# A nanobody against D-ribose pyranase

The target is D-ribose pyranase from Clostridia: MKKRGILNERISGAIAGLGHMDQMIICDAGFPVPKNTEKIDLALSSGIPSFKDTLKGVLSEMVVEKIVLAAETEKVSPQFYQWLREVFVNQECEVVPHAQLKELSKEVKFVIRTGEFIPYANILLIAASQPEGFKQGFDVEIK

The starting nanobody, numbered sequentially rather than by an antibody scheme: DVQLQASGGGSVQAGGSLRLSCVASQNIDRFINVGWYRQVPGSQRERVALILYSYPYYAGSVEGRFTISRDNAKNSIYLQMNNLKPEDSAVYYCRALDDSPYWGQGTQVTVSS

This is the structural model for those sequences.
Amino acid sequence: MKKRGILNERISGAIAGLGHMDQMIICDAGFPVPKNTEKIDLALSSGIPSFKDTLKGVLSEMVVEKIVLAAETEKVSPQFYQWLREVFVNQECEVVPHAQLKELSKEVKFVIRTGEFIPYANILLIAASQPEGFKQGFDVEIK
Amino acid sequence: DVQLQASGGGSVQAGGSLRLSCVASQNIDRFINVGWYRQVPGSQRERVALILYSYPYYAGSVEGRFTISRDNAKNSIYLQMNNLKPEDSAVYYCRALDDSPYWGQGTQVTVSS
């Protein structure tokens, strides 16, 4: 058993494999994941898991420098959009039409599909290189 | 229902230091980000520092002088403010975000020349 962090085997490995500028998506239940894109499908049932719980898990282990959101998210789900902007205060944010987000999804390393039913609950995350404020050694001494 | 209680404000001379504390009524691990904001009368609140899980971020005006930290065992968020300047004078608010934002009460910081 891992001591902490993400327990899901596929997500843990996928995040560990991200380099600088690599891209991934967290999507709602309805998002059309491209045929040739790796899909980690978590959707169990309506609303389970939520987008927000999934994002919290990913951010506990992924450093993000930039996000891409659909313009339709702000228009149709404004409270959810505002929540995302309050999560990602320091990250660069690009807003594109939802159709363009679907095209970008063909080039990401993987997509995590949630059970989320909030309309347009989708985000593209771009991995940062080296976290300047996160330099800690292992919890154990090896000498 | 989450309550945040900020403390540690006061008056100091320019070049001095203060440490702000914010105690949460619940485990702070539940929050996706935690941070400090400040407000001068007649202005909007501005972000000073924020921890997105374990990654700290700072406003450019305080970088190198302020350090945000958290102590999960004490459900506490700290702001160490060094080399204080008169322009740092403001009411400082702690904030925590999960599905909704929660704000602490303000604590006044006054830096005199």

All structures and binding outcomes described here are computed predictions, not measurements.

## The CDR loops and the target's helices

Round 1 makes the edit L52I in CDR2, where the binder's Leu52 only brushes the target's Leu59, Val87 and Gln91. The predicted annotation for L52I is strongly affinity-reducing, so the starting design remains the incumbent, the best so far. The variant cannot be placed reliably on the target. Such light contacts hardly explain the loss, though leucine's shape may matter to the loop.

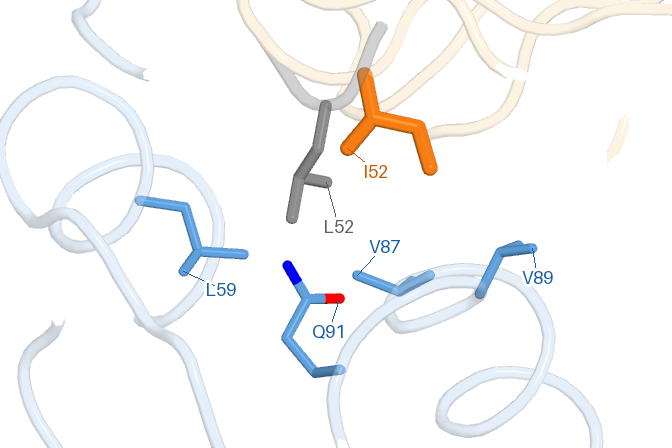
L52I near the target's Leu59, Val87, Val89 and Gln91, with the old side chain gray, the new one orange and target residues blue. The close-ups each come from a single predicted structure, whose polar contacts are dashed; some don't hold up in repeat predictions, and the text doesn't count them.

Round 2 tries D99V in CDR3, where Asp99 forms a salt bridge with the target's Lys56. The variant's predicted affinity falls sharply, and it is set aside. No trustworthy binding mode emerges, probably because valine offers the lysine no opposite charge.

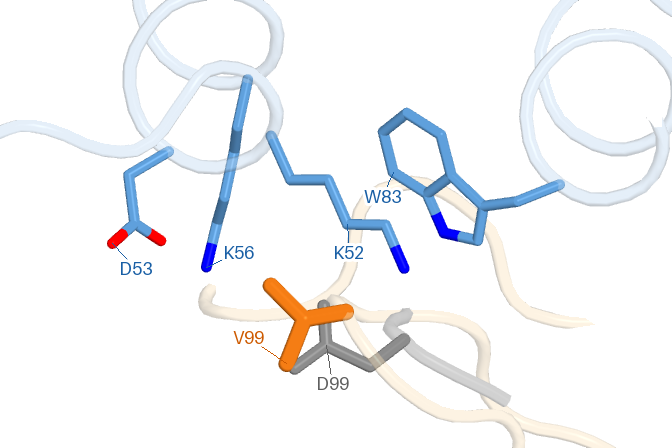
D99V beside the target's Lys52, Asp53, Lys56 and Trp83.

Round 3 brings N33D to CDR1, where Asn33 hydrogen-bonds to the target backbone at Glu86 and Val87. The variant shows much weaker predicted binding and is dropped. Its position on the target is uncertain. Aspartate lacks the amide that can donate hydrogen bonds to backbone carbonyls, and its charge may also repel Glu86.

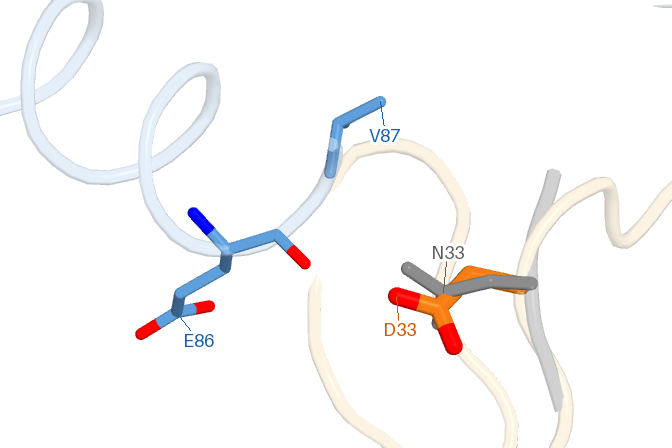
N33D, overlaid on the incumbent's pose, by the target's Glu86 and Val87.

## CDR2, CDR3 and the flanks of the site

Round 4 tests Y55V in CDR2, where Tyr55 rests against the target's Val63 and Pro131. With Y55V, affinity is expected to increase, and this variant becomes the incumbent. Val55 keeps the Val63 contact and gives up Pro131. A compact hydrophobic group appears sufficient here, although the contacts do not show why it is preferred.

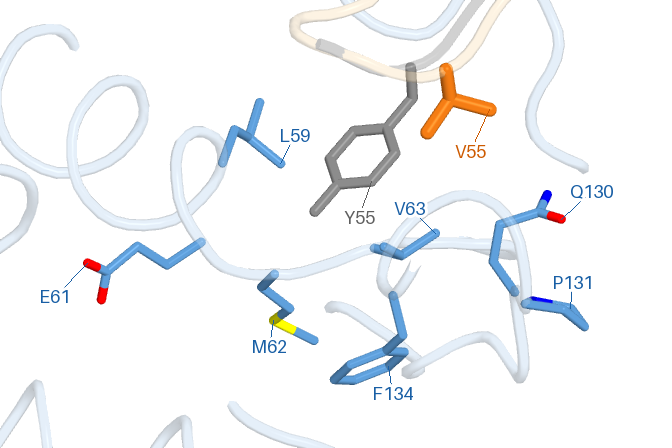
Y55V among the target's Leu59, Met62, Val63, Pro131 and Phe134.

Round 5 applies D99S to the binder's aspartate that pairs with the target's Lys56. The computed annotation is strongly affinity-reducing, and Asp99 stays. The complex is poorly defined. Serine is polar but short and neutral, which suggests that polarity cannot stand in for charge.

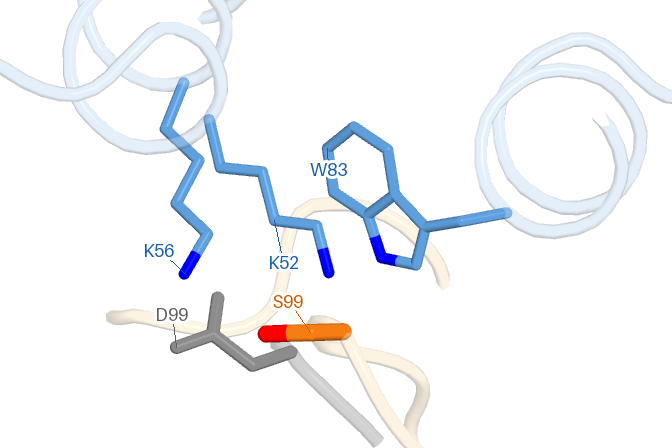
D99S, overlaid on the incumbent's pose, near the target's Lys52, Lys56 and Trp83.

Round 6 tries L52Y at the binder's leucine that grazes the target's Leu59, Val87 and Gln91. Modelled affinity decreases steeply, so the incumbent stands. No dependable arrangement is found. With both isoleucine and tyrosine disfavored, the position seems sensitive to shape, whether through branching near the backbone or added bulk.

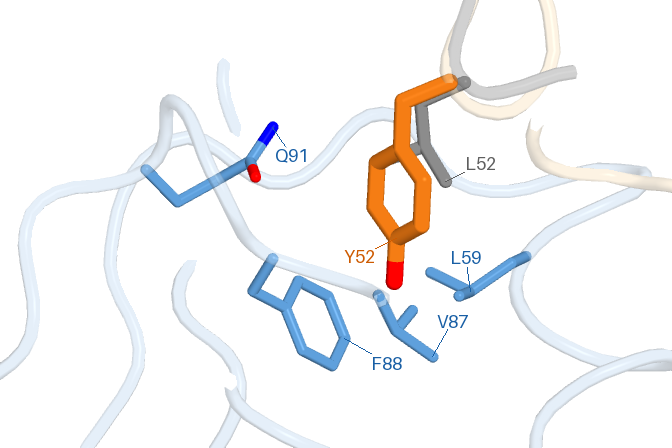
L52Y, overlaid on the incumbent's pose, by the target's Leu59, Val87, Phe88 and Gln91.

## The hydrophobic patch and its charged border

Round 7 makes L97V in CDR3, where Leu97 lies against the target's Glu86 and Val87. The variant shows greatly reduced predicted binding and is not kept. Its docking is unresolved. Valine is a carbon shorter and may not reach the surface that leucine covers.

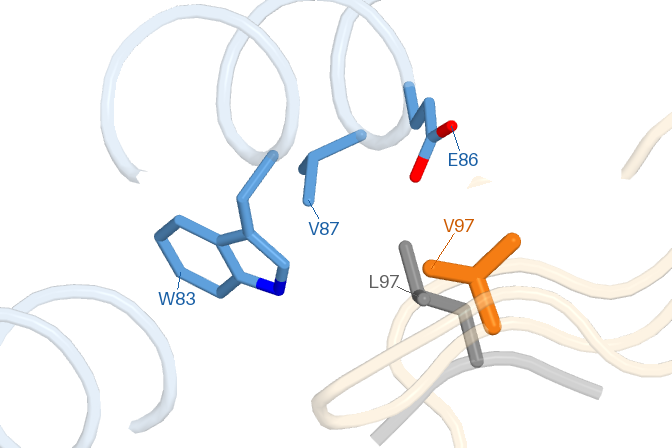
L97V near the target's Trp83, Glu86 and Val87.

Round 8 introduces I32K in CDR1, where Ile32 nestles among the target's Lys56, Leu59, Trp83 and Val87. With this edit, affinity is predicted to plunge, and Ile32 is retained. The variant has no convincing placement. Lysine would probably bury a positive charge in a largely nonpolar patch, close to the like charge of Lys56.

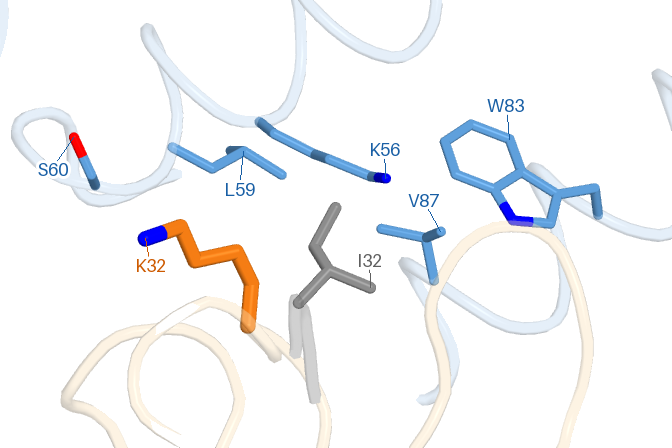
I32K, overlaid on the incumbent's pose, among the target's Lys56, Leu59, Trp83 and Val87.

Round 9 tests D99G, removing the binder side chain that bridges to the target's Lys56. The edit is predicted to be strongly affinity-reducing and is discarded. The binding mode is again uncertain. Since glycine adds no bulk, the missing carboxylate is a likelier common cause at this position than crowding.

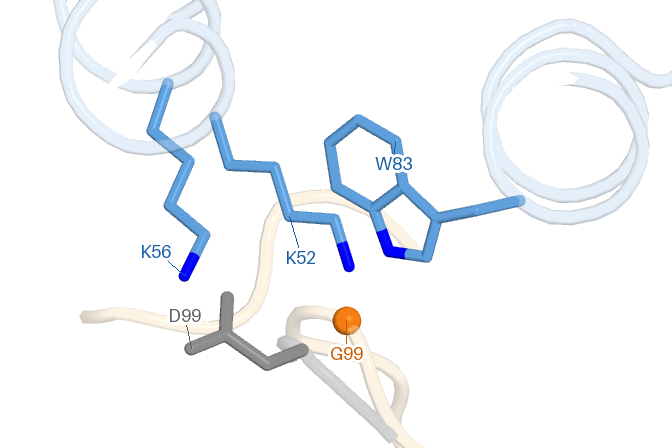
D99G, overlaid on the incumbent's pose, near the target's Lys52, Lys56 and Trp83.

## CDR3 along the target's Lys52 to Glu86 face

Round 10 makes P101L in CDR3, where Pro101 has no lasting contact with the target. Predicted affinity increases, and the variant, carrying Y55V+P101L, becomes the incumbent. Leu101 only skims the target's Glu86, but the binder's Arg95 gains a hydrogen bond to that residue's backbone. Framework Arg47 moves from the target's Val89 to pack against and hydrogen-bond with Asn90, while the binder's Ile32 loses touch with Leu59. The benefit is probably indirect, with the loop settling differently once proline's constraint is gone.

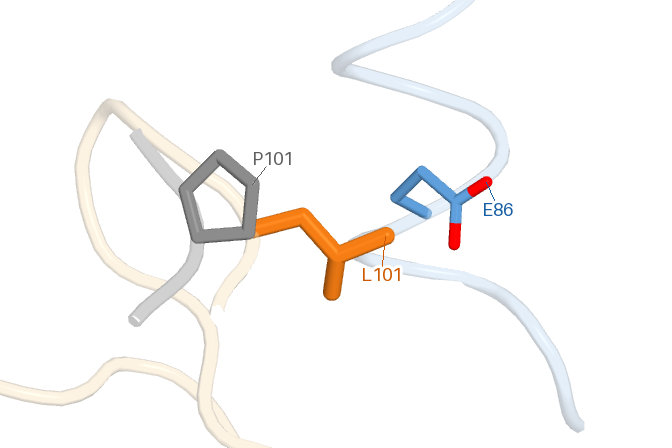
P101L beside the target's Glu86.

Round 11 tries D98T in CDR3, where Asp98 hydrogen-bonds through its backbone to the target's Trp83. The variant shows far weaker modelled binding and is rejected. It cannot be positioned with confidence. Threonine could in principle make the same backbone bond, so the contact alone does not explain the result.

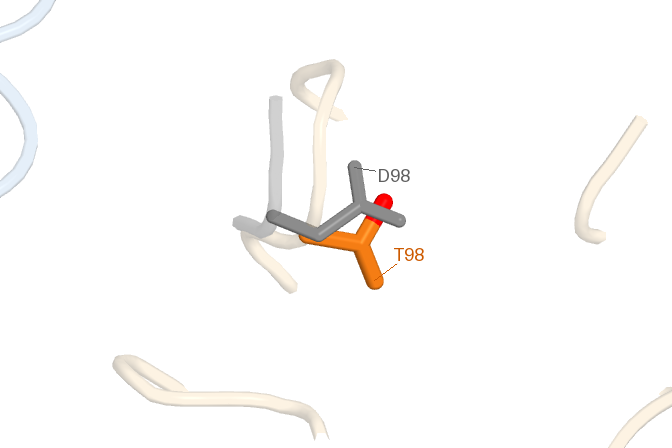
D98T, overlaid on the incumbent's pose, with no target residue close enough to be drawn.

Round 12 repeats D99S in the incumbent that now carries Leu101, where Asp99 still pairs with the target's Lys56. Affinity is expected to drop markedly, and the incumbent holds. This time a complex can be modelled: Ser99 makes only glancing contact with the target's Lys52 and Trp83, and the binder's Arg47 loses its hydrogen bond to Asn90. The absent salt bridge remains the likeliest cause.

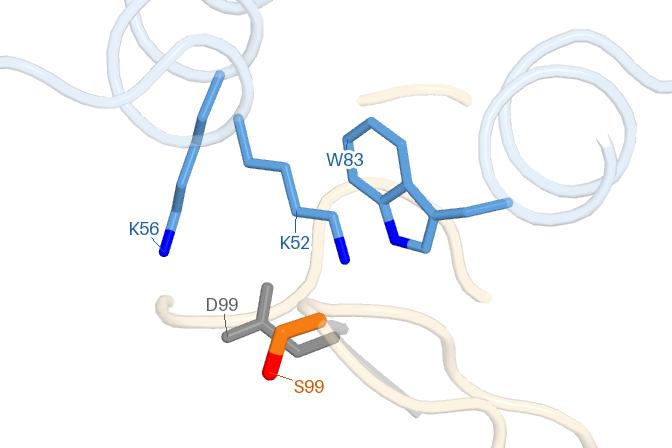
D99S near the target's Lys52, Lys56 and Trp83.

## CDR2 and CDR3 around the target's Lys56

Round 13 makes Y53R in CDR2. Tyr53 hydrogen-bonds to the backbone of the target's Lys56 and lies across Lys56, Leu59 and Ser60. The predicted annotation is strongly affinity-reducing, and the edit is not adopted. No reliable complex results. A long, charged side chain may sit poorly between nonpolar Leu59 and positive Lys56.

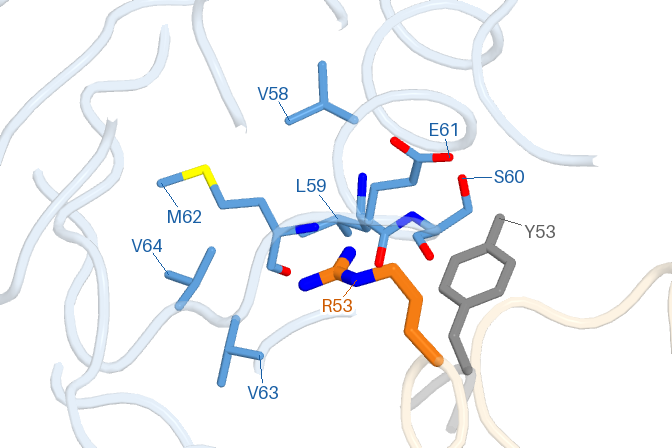
Y53R, overlaid on the incumbent's pose, along the target's Val58 to Val64.

Round 14 tests D98N at the binder residue whose backbone bonds to the target's Trp83. Computed affinity decreases sharply, so Asp98 stays. The variant's placement is doubtful. Asparagine nearly matches aspartate in shape but, like threonine, is neutral, so the charge may steady the loop or attract the target's lysines from a distance.

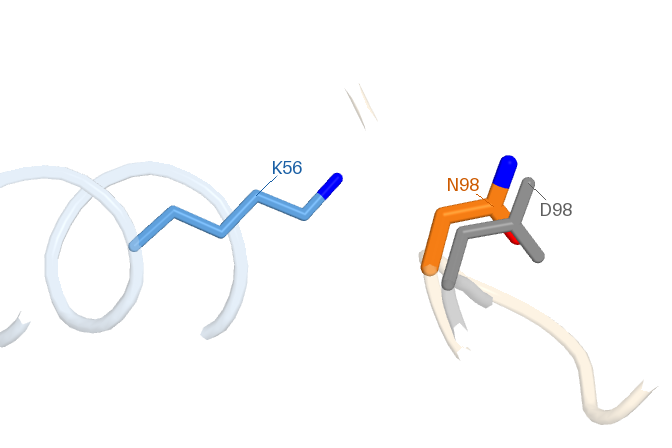
D98N with the target's Lys56.

Round 15 tries Y53D, replacing the binder's ring that covers the target's Lys56, Leu59 and Ser60. The variant shows much reduced predicted binding and is dropped. It too lacks a well-defined position. Charges of both signs fare badly here, perhaps because either must shed water to approach Leu59.

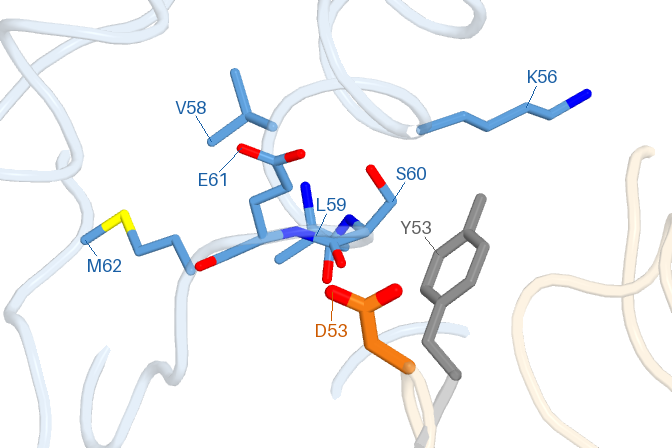
Y53D, overlaid on the incumbent's pose, near the target's Lys56, Leu59, Ser60 and Glu61.

Round 16 applies Y53G to the same tyrosine, with its packing and its hydrogen bond to the target's Lys56 backbone. With Y53G, affinity is predicted to increase, and the variant takes over as incumbent. Gly53 just grazes the target's Leu59, but the backbones of the binder's Asp29 and Arg30 now hydrogen-bond to Lys56, and Ile32 gains contact with Leu55. The binder's Arg47 loses its hydrogen bond to Asn90, and Asp99 trades Lys56 for the target's Lys52. Removing the ring may let CDR1 close in, without the cost of burying a charge as arginine or aspartate would.

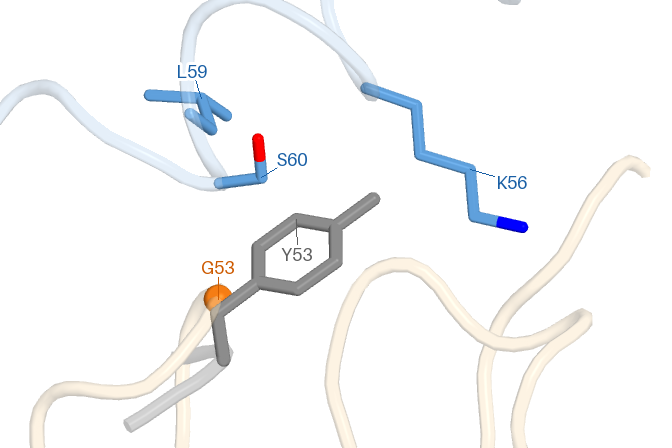
Y53G by the target's Lys56, Leu59 and Ser60.

## The two ends of the site

Round 17 makes D99N, with the binder's Asp99 now salt-bridged to the target's Lys52. The edit is predicted to be strongly affinity-reducing and is not kept. The nanobody shifts, and Asn99 packs against Lys52, bonds to it through the backbone and hydrogen-bonds to the target's Asp53 and Lys56. The binder's Ile32 leaves Leu55 and Leu59 for Val140, Leu52 picks up Val89 and Gly137, and Asp29 loses its bond to Lys56. Neutral hydrogen bonds apparently cannot replace the charge pair that helps hold the binder in register.

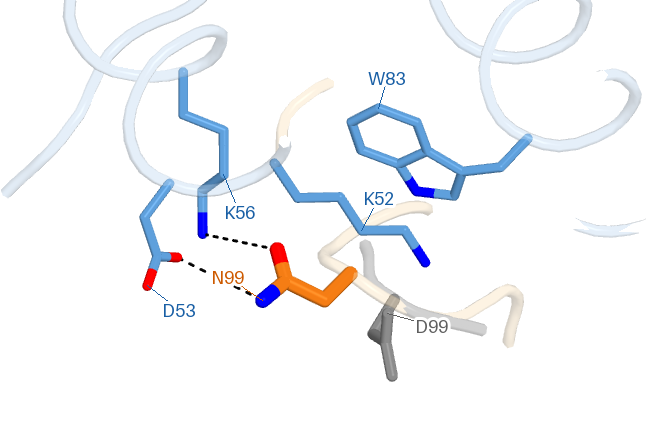
D99N among the target's Lys52, Asp53, Lys56 and Trp83.

Round 18 tests Y57S in CDR2, where Tyr57 leans on the target's Asn90 and hydrogen-bonds to Gln91. Predicted affinity is roughly maintained, and the incumbent stays. Ser57 hydrogen-bonds to Asn90 instead, suggesting that a small hydroxyl side chain can serve about as well as the ring at this polar edge.

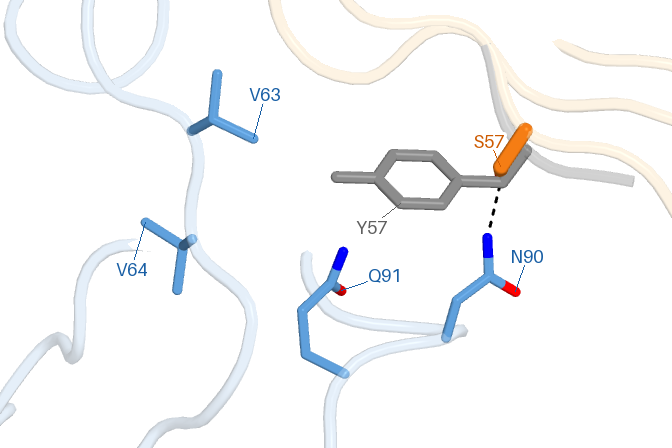
Y57S near the target's Val63, Val64, Asn90 and Gln91.

## What the target asks of a binder

The best design overall carries Y53G+Y55V+P101L: DVQLQASGGGSVQAGGSLRLSCVASQNIDRFINVGWYRQVPGSQRERVALILGSVPYYAGSVEGRFTISRDNAKNSIYLQMNNLKPEDSAVYYCRALDDSLYWGQGTQVTVSS

Its interface is modelled with confidence, and it is predicted to bind far better than the starting nanobody.

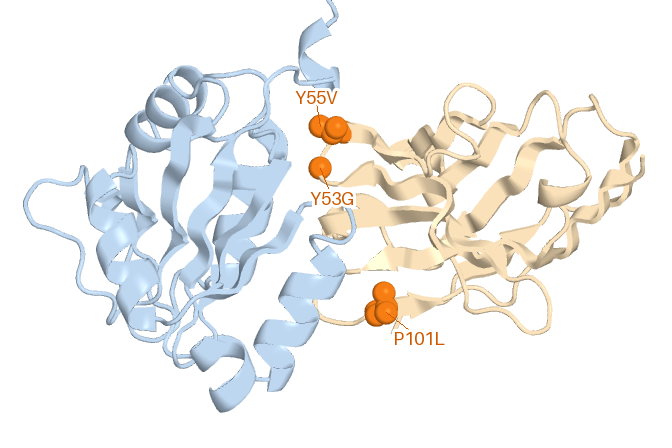
The final complex, with the target pale blue, the binder pale orange and side chains that differ from the start as orange spheres.

The predictions favor a hydrophobic center. The binder's Ile32 covers the target's Leu55, Leu59, Trp83 and Val87, flanked by Leu97 on Glu86 and Val87 and by Leu52, which now rests on Leu59 and Phe88. Shape seems to count, since even conservative swaps of these leucines are disfavored.

Around this center, the predictions favor specific polar partners: the binder's Asn33 for the target backbone at Glu86 and Val87, Asp99 for a target lysine, and Asp98, whose role the contacts leave unclear. The binder's Arg95 pairs with Glu86 throughout, though no edit tests it. At the margins, glycine is preferred at binder position 53, valine at 55 and leucine at 101, while 57 accepts tyrosine or serine.

The changes to avoid, by these predictions, are neutralizing Asp98 or Asp99, placing lysine at 32, aspartate at 33 or either charge at 53, and reshaping Leu52 or Leu97.